# Substitutions in a nanobody designed against 2-C-methyl-D-erythritol 4-phosphate cytidylyltransferase

The target was 2-C-methyl-D-erythritol 4-phosphate cytidylyltransferase from the Bacteroidota/Chlorobiota group.

Target sequence: MAVLIPAAGGGRRLGGRPKQFRALGEHPVLVQVLLSFERHPAVGHAVVAAPESRVTDVTDRLQAEGLSVLTAVVGGGADRQSSVQHALRAVPDPVNTVLVHDAARPFVAAAQVQAVVQAVRTGGAASLVVPVADTLRRGDADRLGETVSRDGLYRMQTPQGFRREWLEHAHRRASAEDLAATDDVALVQHLDHDVAPVPGSRRNFKITTPDDWALAQALWPTWRDAPERFDLSSSASS

Starting nanobody, numbered sequentially along the chain: DVQLQESGGGLVQAGGSLRLSCAASGSTSGIFTMGWWRQAPGKEREFVARITTTGIPFLADSVKGRFTISIDSAENTLALQMNRLKPEDTAVYYCFAVKDRSYWGQGTQVTVSS

Structure prediction before any mutation:
Amino acid sequence: MAVLIPAAGGGRRLGGRPKQFRALGEHPVLVQVLLSFERHPAVGHAVVAAPESRVTDVTDRLQAEGLSVLTAVVGGGADRQSSVQHALRAVPDPVNTVLVHDAARPFVAAAQVQAVVQAVRTGGAASLVVPVADTLRRGDADRLGETVSRDGLYRMQTPQGFRREWLEHAHRRASAEDLAATDDVALVQHLDHDVAPVPGSRRNFKITTPDDWALAQALWPTWRDAPERFDLSSSASS
Amino acid sequence: DVQLQESGGGLVQAGGSLRLSCAASGSTSGIFTMGWWRQAPGKEREFVARITTTGIPFLADSVKGRFTISIDSAENTLALQMNRLKPEDTAVYYCFAVKDRSYWGQGTQVTVSS
Repeated sequence: MAVLIPAAGGGRRLGGRPKQFRALGEHPVLVQVLLSFERHPAVGHAVVAAPESRVTDVTDRLQAEGLSVLTAVVGGGADRQSSVQHALRAVPDPVNTVLVHDAARPFVAAAQVQAVVQAVRTGGAASLVVPVADTLRRGDADRLGETVSRDGLYRMQTPQGFRREWLEHAHRRASAEDLAATDDVALVQHLDHDVAPVPGSRRNFKITTPDDWALAQALWPTWRDAPERFDLSSSASS
Repeated sequence: DVQLQESGGGLVQAGGSLRLSCAASGSTSGIFTMGWWRQAPGKEREFVARITTTGIPFLADSVKGRFTISIDSAENTLALQMNRLKPEDTAVYYCFAVKDRSYWGQGTQVTVSS
């Protein structure tokens, strides 16, 4: 499989740097994410979409890490959706399955990646999800309204996995229709393909706020050496 | 936009060696990775090896210890040294390069006789 890492976002800076380029332990968050796939036996290729102005700099930085899975660094687009589309073009033609993974989710377990891979092989598309833990309520700026049932609701995570032909078609359709979505599941569902839910973990949060960054730094010493990071132990024991 | 020309294929006895070469020409600026895929008759294409333009290699498990990949990034010339060849290595070997998309050569035949 190939993993696509959209990392071109000029989103909210954390301490004067884009979040994916800040250090988490001894490496930038982006490198910690790539290491999860470098060590995963199902992933043979990684394509990173970086800001167009940063492609050379990001390329040099990632090459210095010696990541053998890294196959390309491409210029991203105006948004996450277009950055995924650009990365997808750089996947070698014989590769028939792809994962999309956020550059700001360093705490993905190897077994969860493998479960997405297997679900893609079975049904063509899958995504990590977690159940909604908190009570959900409608409301506006002035008042809270009705409770929304959490039954059948998920919080979306990555990796999200797809047959390559489905994801390519979904992005072509979205461009033709000027359709914007927040993730690739929505684009593939627009083609009437089913996407299987795969259990994720609350640990696999996206680093988006200063509080998320503080949690990531606190978790990192435990995660760095955790067996779950690289070990497929459940698959190997059966 | 990018043109790839393979050379060095041929017939060799089992246990022998071959060296494949691939030269990239045309719009070669921005090539990040070059490498090899192979296809045996009646089989799907199989990844063999790739290398970044700064020399970071990655080899498939089936060829580790037997094959060595190298690049002259100044000339965009790729080489694959194949040692201890087996009949199972018989295939058409395709050079590939990646920048904004994948580019492919036309392939060179490698035949390993038992």

All structures and binding effects described here were computed, and none has been tested experimentally.

1. The first mutant combined T52D and I56L in CDR2 and scored far below the starting design, which remained the running best. Binder T52 had only grazed target Q63 and L70, while I56 had rested against target Q63 and G66. The mutant could not be placed reliably on the target. The new negative charge or the altered branching at position 56 may have been responsible, but their effects could not be separated.

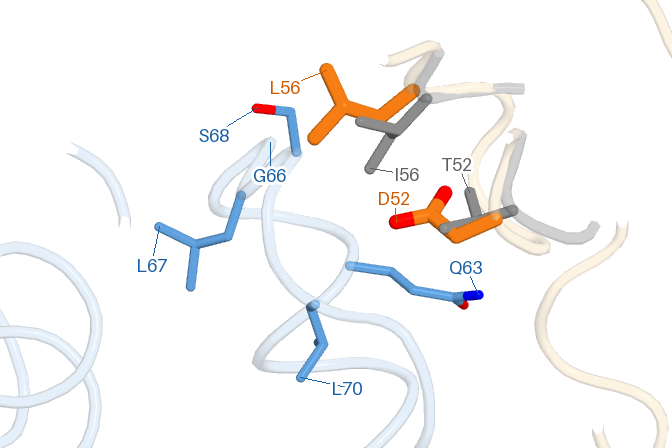
T52D and I56L are overlaid on the earlier pose near target Q63, G66 and L70, with old side chains in gray, new ones in orange and target residues in blue. The close-ups each come from a single predicted structure, whose polar contacts are dashed; a bond that most other predictions lack is treated as absent in the text.

2. With F58R in CDR2, the nanobody was expected to be a much stronger binder, and this mutant became the running best. Phenylalanine had contacted only target S68. Arginine formed a salt bridge with target E38, hydrogen-bonded to S68 and the V43 backbone, and lay against G44, S68 and V69. Its long, positively charged side chain probably suited this acidic, polar patch better than an aromatic ring. Packing also shifted elsewhere: binder I56 moved from target Q63 to S68, binder V98 reached target T71, and binder R50 no longer packed against target V69.

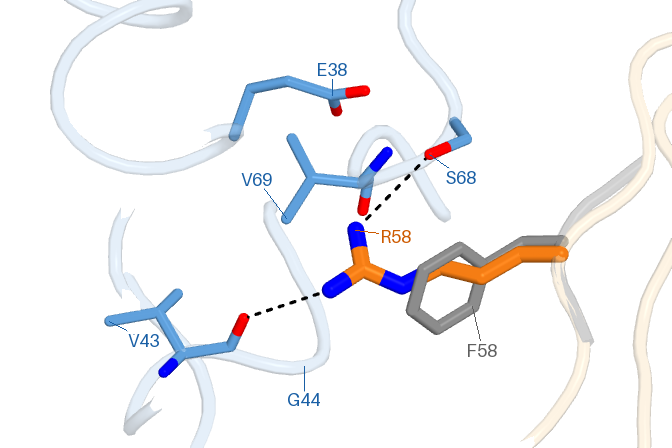
F58R is shown with target E38, V43, G44, S68 and V69.

3. The CDR2 substitution R50N scored far below the running best and was discarded. Binder R50 had hydrogen-bonded to target H45 and to the backbone of G44, S68 and V69. No dependable binding arrangement emerged for the mutant. Asparagine is polar too, but it presumably lacked the reach and the multiple donors that let arginine bridge these two target segments.

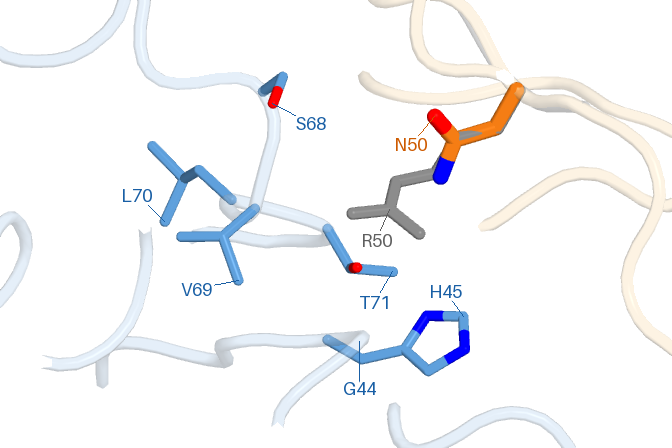
R50N is superimposed on the earlier pose beside target G44, H45, S68 and V69.

4. R58A was expected to make a far weaker binder than the running best and was not kept. A methyl side chain could supply neither the salt bridge to target E38 nor the hydrogen bonds to V43 and S68, and the mutant's position on the target was uncertain. This supported the inference that the polar end of binder R58 accounted for its benefit.

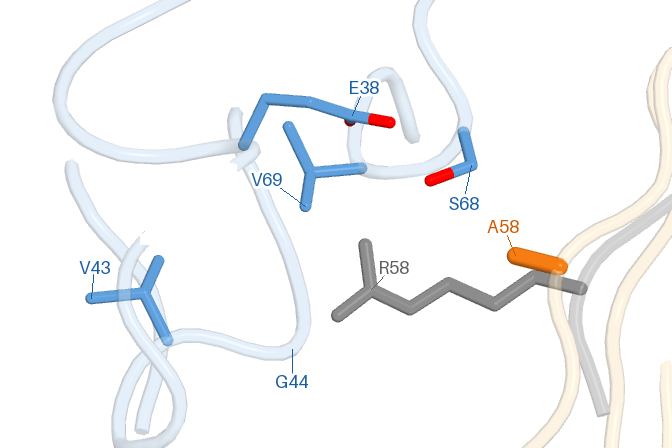
R58A appears alongside target E38, V43, S68 and V69.

5. The T52N mutant scored below the running best and was set aside. Threonine had made marginal contact with target Q63 and L70, and asparagine retained only a slight touch on Q63. Neighboring binder T53 gained a hydrogen bond to target Q63, so the contacts did not readily explain the decline.

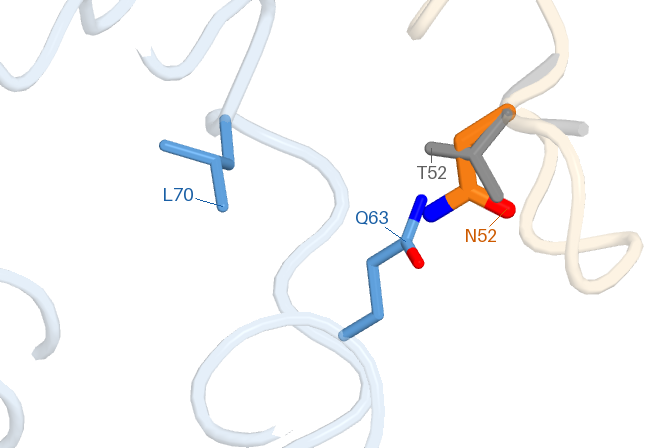
T52N is shown next to target Q63 and L70.

6. In CDR1, F32P gave a much weaker predicted binder, leaving the running best unchanged. The phenylalanine ring had covered a broad surface formed by target T59, Q63, L70, T71, A72 and V73. Proline offered only a hydrogen bond from its backbone to target Q63, and binder S102 lost its hydrogen bond to target D93. The small proline ring probably could not replace the aromatic packing, and it may also have constrained the loop.

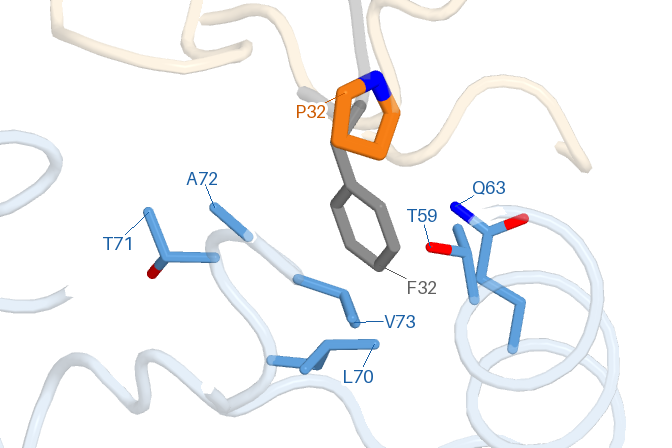
F32P is drawn with target T59, Q63 and L70 through V73.

7. R58S also scored far below the running best and was dropped. The model gave no trustworthy complex for this mutant. Serine can form hydrogen bonds, but it is uncharged and was probably too short to reach target E38 and V43 as arginine had. Taken with the alanine and phenylalanine results, this suggested that neither polarity nor bulk alone sufficed at binder position 58.

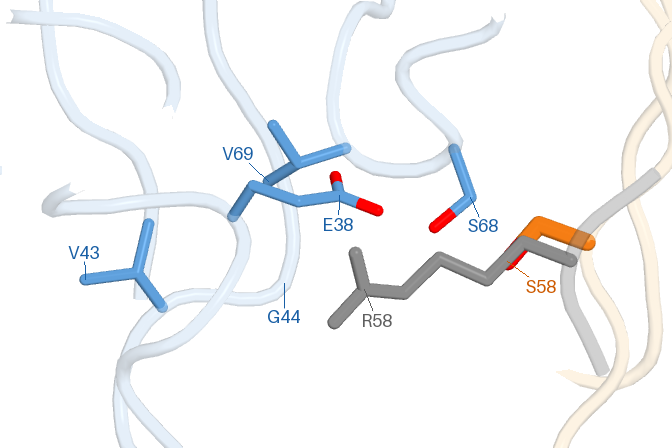
R58S is shown among target E38, V43, S68 and V69.

8. T33S in CDR1 and T54S in CDR2 together scored above the running best, and both were carried forward. Each removed a methyl group while preserving the hydroxyl and the existing contact: binder S33 still hydrogen-bonded to the backbone of target T71, and binder S54 still lay against target Q63. Nearby, binder R50 gained a hydrogen bond and packing with target T71. The smaller side chains may have allowed a closer fit, although neither substitution could be credited individually.

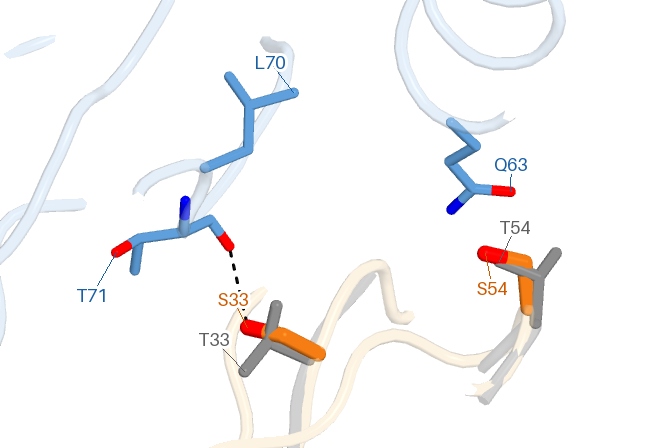
T33S and T54S are shown with target Q63, L70 and T71.

9. The CDR3 mutant S102V was expected to be a much weaker binder than the running best and was not retained. The serine had hydrogen-bonded to target D93, whereas the valine mutant could not be positioned with confidence. Replacing a hydroxyl with a branched, nonpolar group probably deprived the target carboxylate of a partner and may have crowded it.

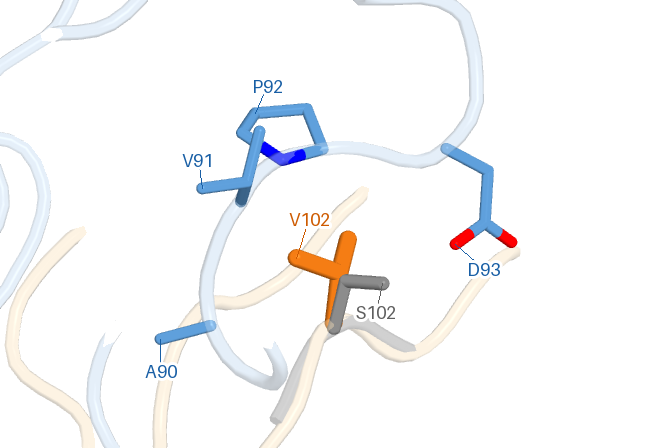
S102V is overlaid on the earlier pose near target A90, V91, P92 and D93.

10. Pairing R50Y with S54E in CDR2 produced a mutant that scored far below the running best, so neither was kept. Binder R50 had hydrogen-bonded to target G44, H45, S68, V69 and T71, and binder S54 had leaned on target Q63. The new contacts could not be assigned reliably. Tyrosine seemed unlikely to reproduce the arginine network, in line with the R50N result, but the larger, charged glutamate may also have contributed.

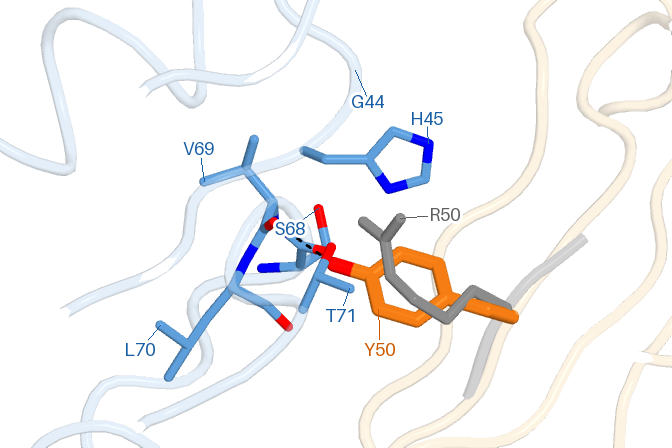
R50Y is drawn with target G44, H45 and S68 through T71.

11. T52Q was expected to yield a stronger binder, and the mutant became the running best. Where threonine had merely brushed target Q63 and L70, glutamine hydrogen-bonded to the backbone of target L67 and L70. Binder I56 also regained its packing against target Q63. Because asparagine carries the same amide and had scored lower, the extra methylene of glutamine probably supplied the reach needed to engage this target loop.

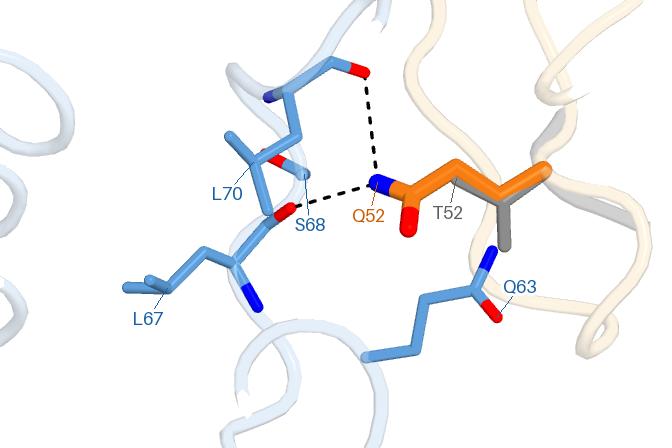
T52Q is shown beside target Q63, L67, S68 and L70.

12. S54T and R58F, both returns to starting residues, together scored far below the running best and were discarded. The mutant had no well-defined placement on the target. Phenylalanine could not maintain the salt bridge to target E38 or the hydrogen bonds to V43 and S68, whereas threonine at binder position 54 had previously contacted target Q63 just as serine did. The earlier single substitutions at position 58 made arginine loss the likelier main cause, without excluding a cost from S54T.

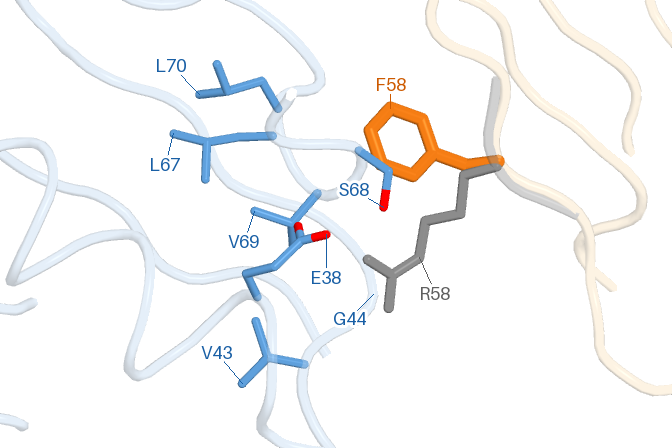
R58F is superimposed on the earlier pose with target E38, V43, S68 and V69.

13. The mutant carrying F32Y and R50I was expected to be a far weaker binder, and the running best stood. Tyrosine kept the packing against target T59, A72 and V73 but lost Q63, L70 and T71. Isoleucine still touched target T71 but made none of the hydrogen bonds of arginine, which by then included one to the target L70 backbone. In the framework, binder F96 gained contact with target P92, while binder W37 lost contact with target H45. Both substituted sites gave up interactions, so either or both could have caused the decline.

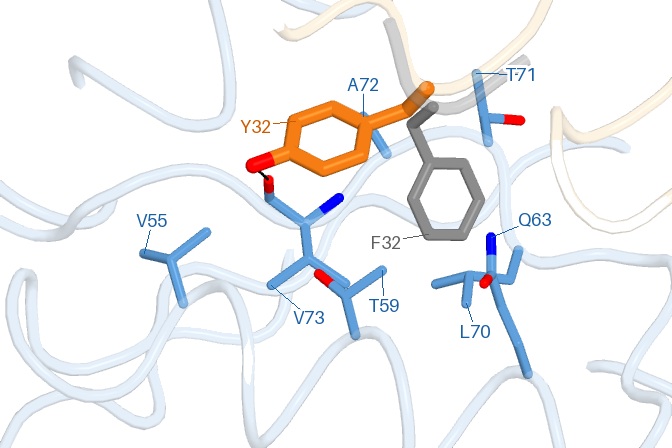
F32Y appears with target T59, Q63 and L70 through V73.

14. S54D scored far below the running best and was not adopted. Serine had sat against target Q63, but aspartate scarcely reached it, and binder R50 lost its hydrogen bond to the target L70 backbone. A carboxylate is costly to remove from water without a compensating partner, which may have disturbed the local fit. The earlier mutant containing S54E was consistent with this reading, although it had also lacked R50.

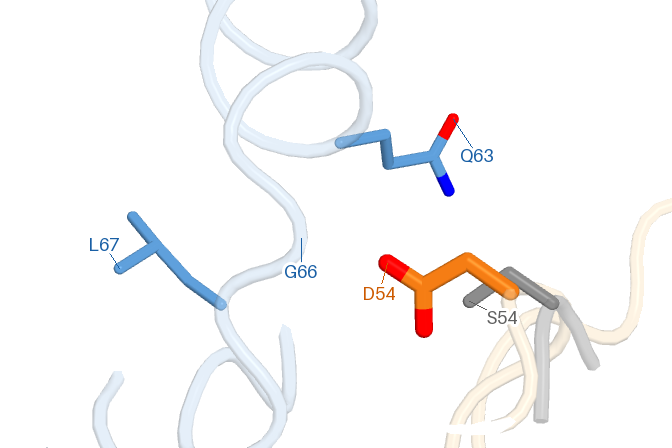
S54D is shown near target Q63, G66 and L67, with the old binder laid onto the new pose.

The overall best design was mutant 11, which carried T33S, T52Q, T54S and F58R. It scored far above the starting nanobody, and its interface was predicted with confidence.

Final sequence: DVQLQESGGGLVQAGGSLRLSCAASGSTSGIFSMGWWRQAPGKEREFVARIQTSGIPRLADSVKGRFTISIDSAENTLALQMNRLKPEDTAVYYCFAVKDRSYWGQGTQVTVSS

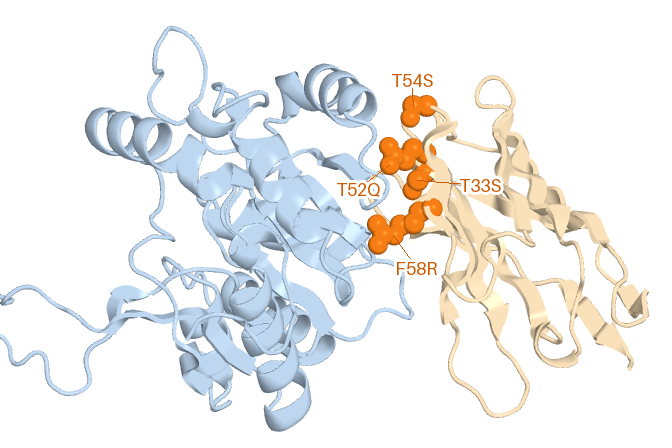
The whole final complex is shown with the target in pale blue, the binder in pale orange and the side chains that differ from the start as orange spheres.

Against this target, the predictions favored long, hydrogen-bonding side chains in CDR2 that could reach exposed backbone. Binder R50 linked target G44 and H45 to the S68–T71 loop, binder Q52 engaged target L67 and L70, and binder R58 paired with target E38 while bonding to V43 and S68. They also favored phenylalanine at binder position 32, covering target T59, Q63 and L70–V73. Small hydroxyl side chains suited binder positions 33, 54 and 102, facing target T71, Q63 and D93, respectively, although the serines at 33 and 54 showed their advantage only as a pair. Binder I56, V98 and R101 and framework residues W37, R45, F47 and W104 completed the modeled interface, but none was varied alone.

The predictions disfavored replacing either CDR2 arginine with any of the shorter, aromatic or nonpolar residues tried. They likewise argued against proline at binder position 32, the shorter amide at 52, a negative charge at 54 and valine at 102.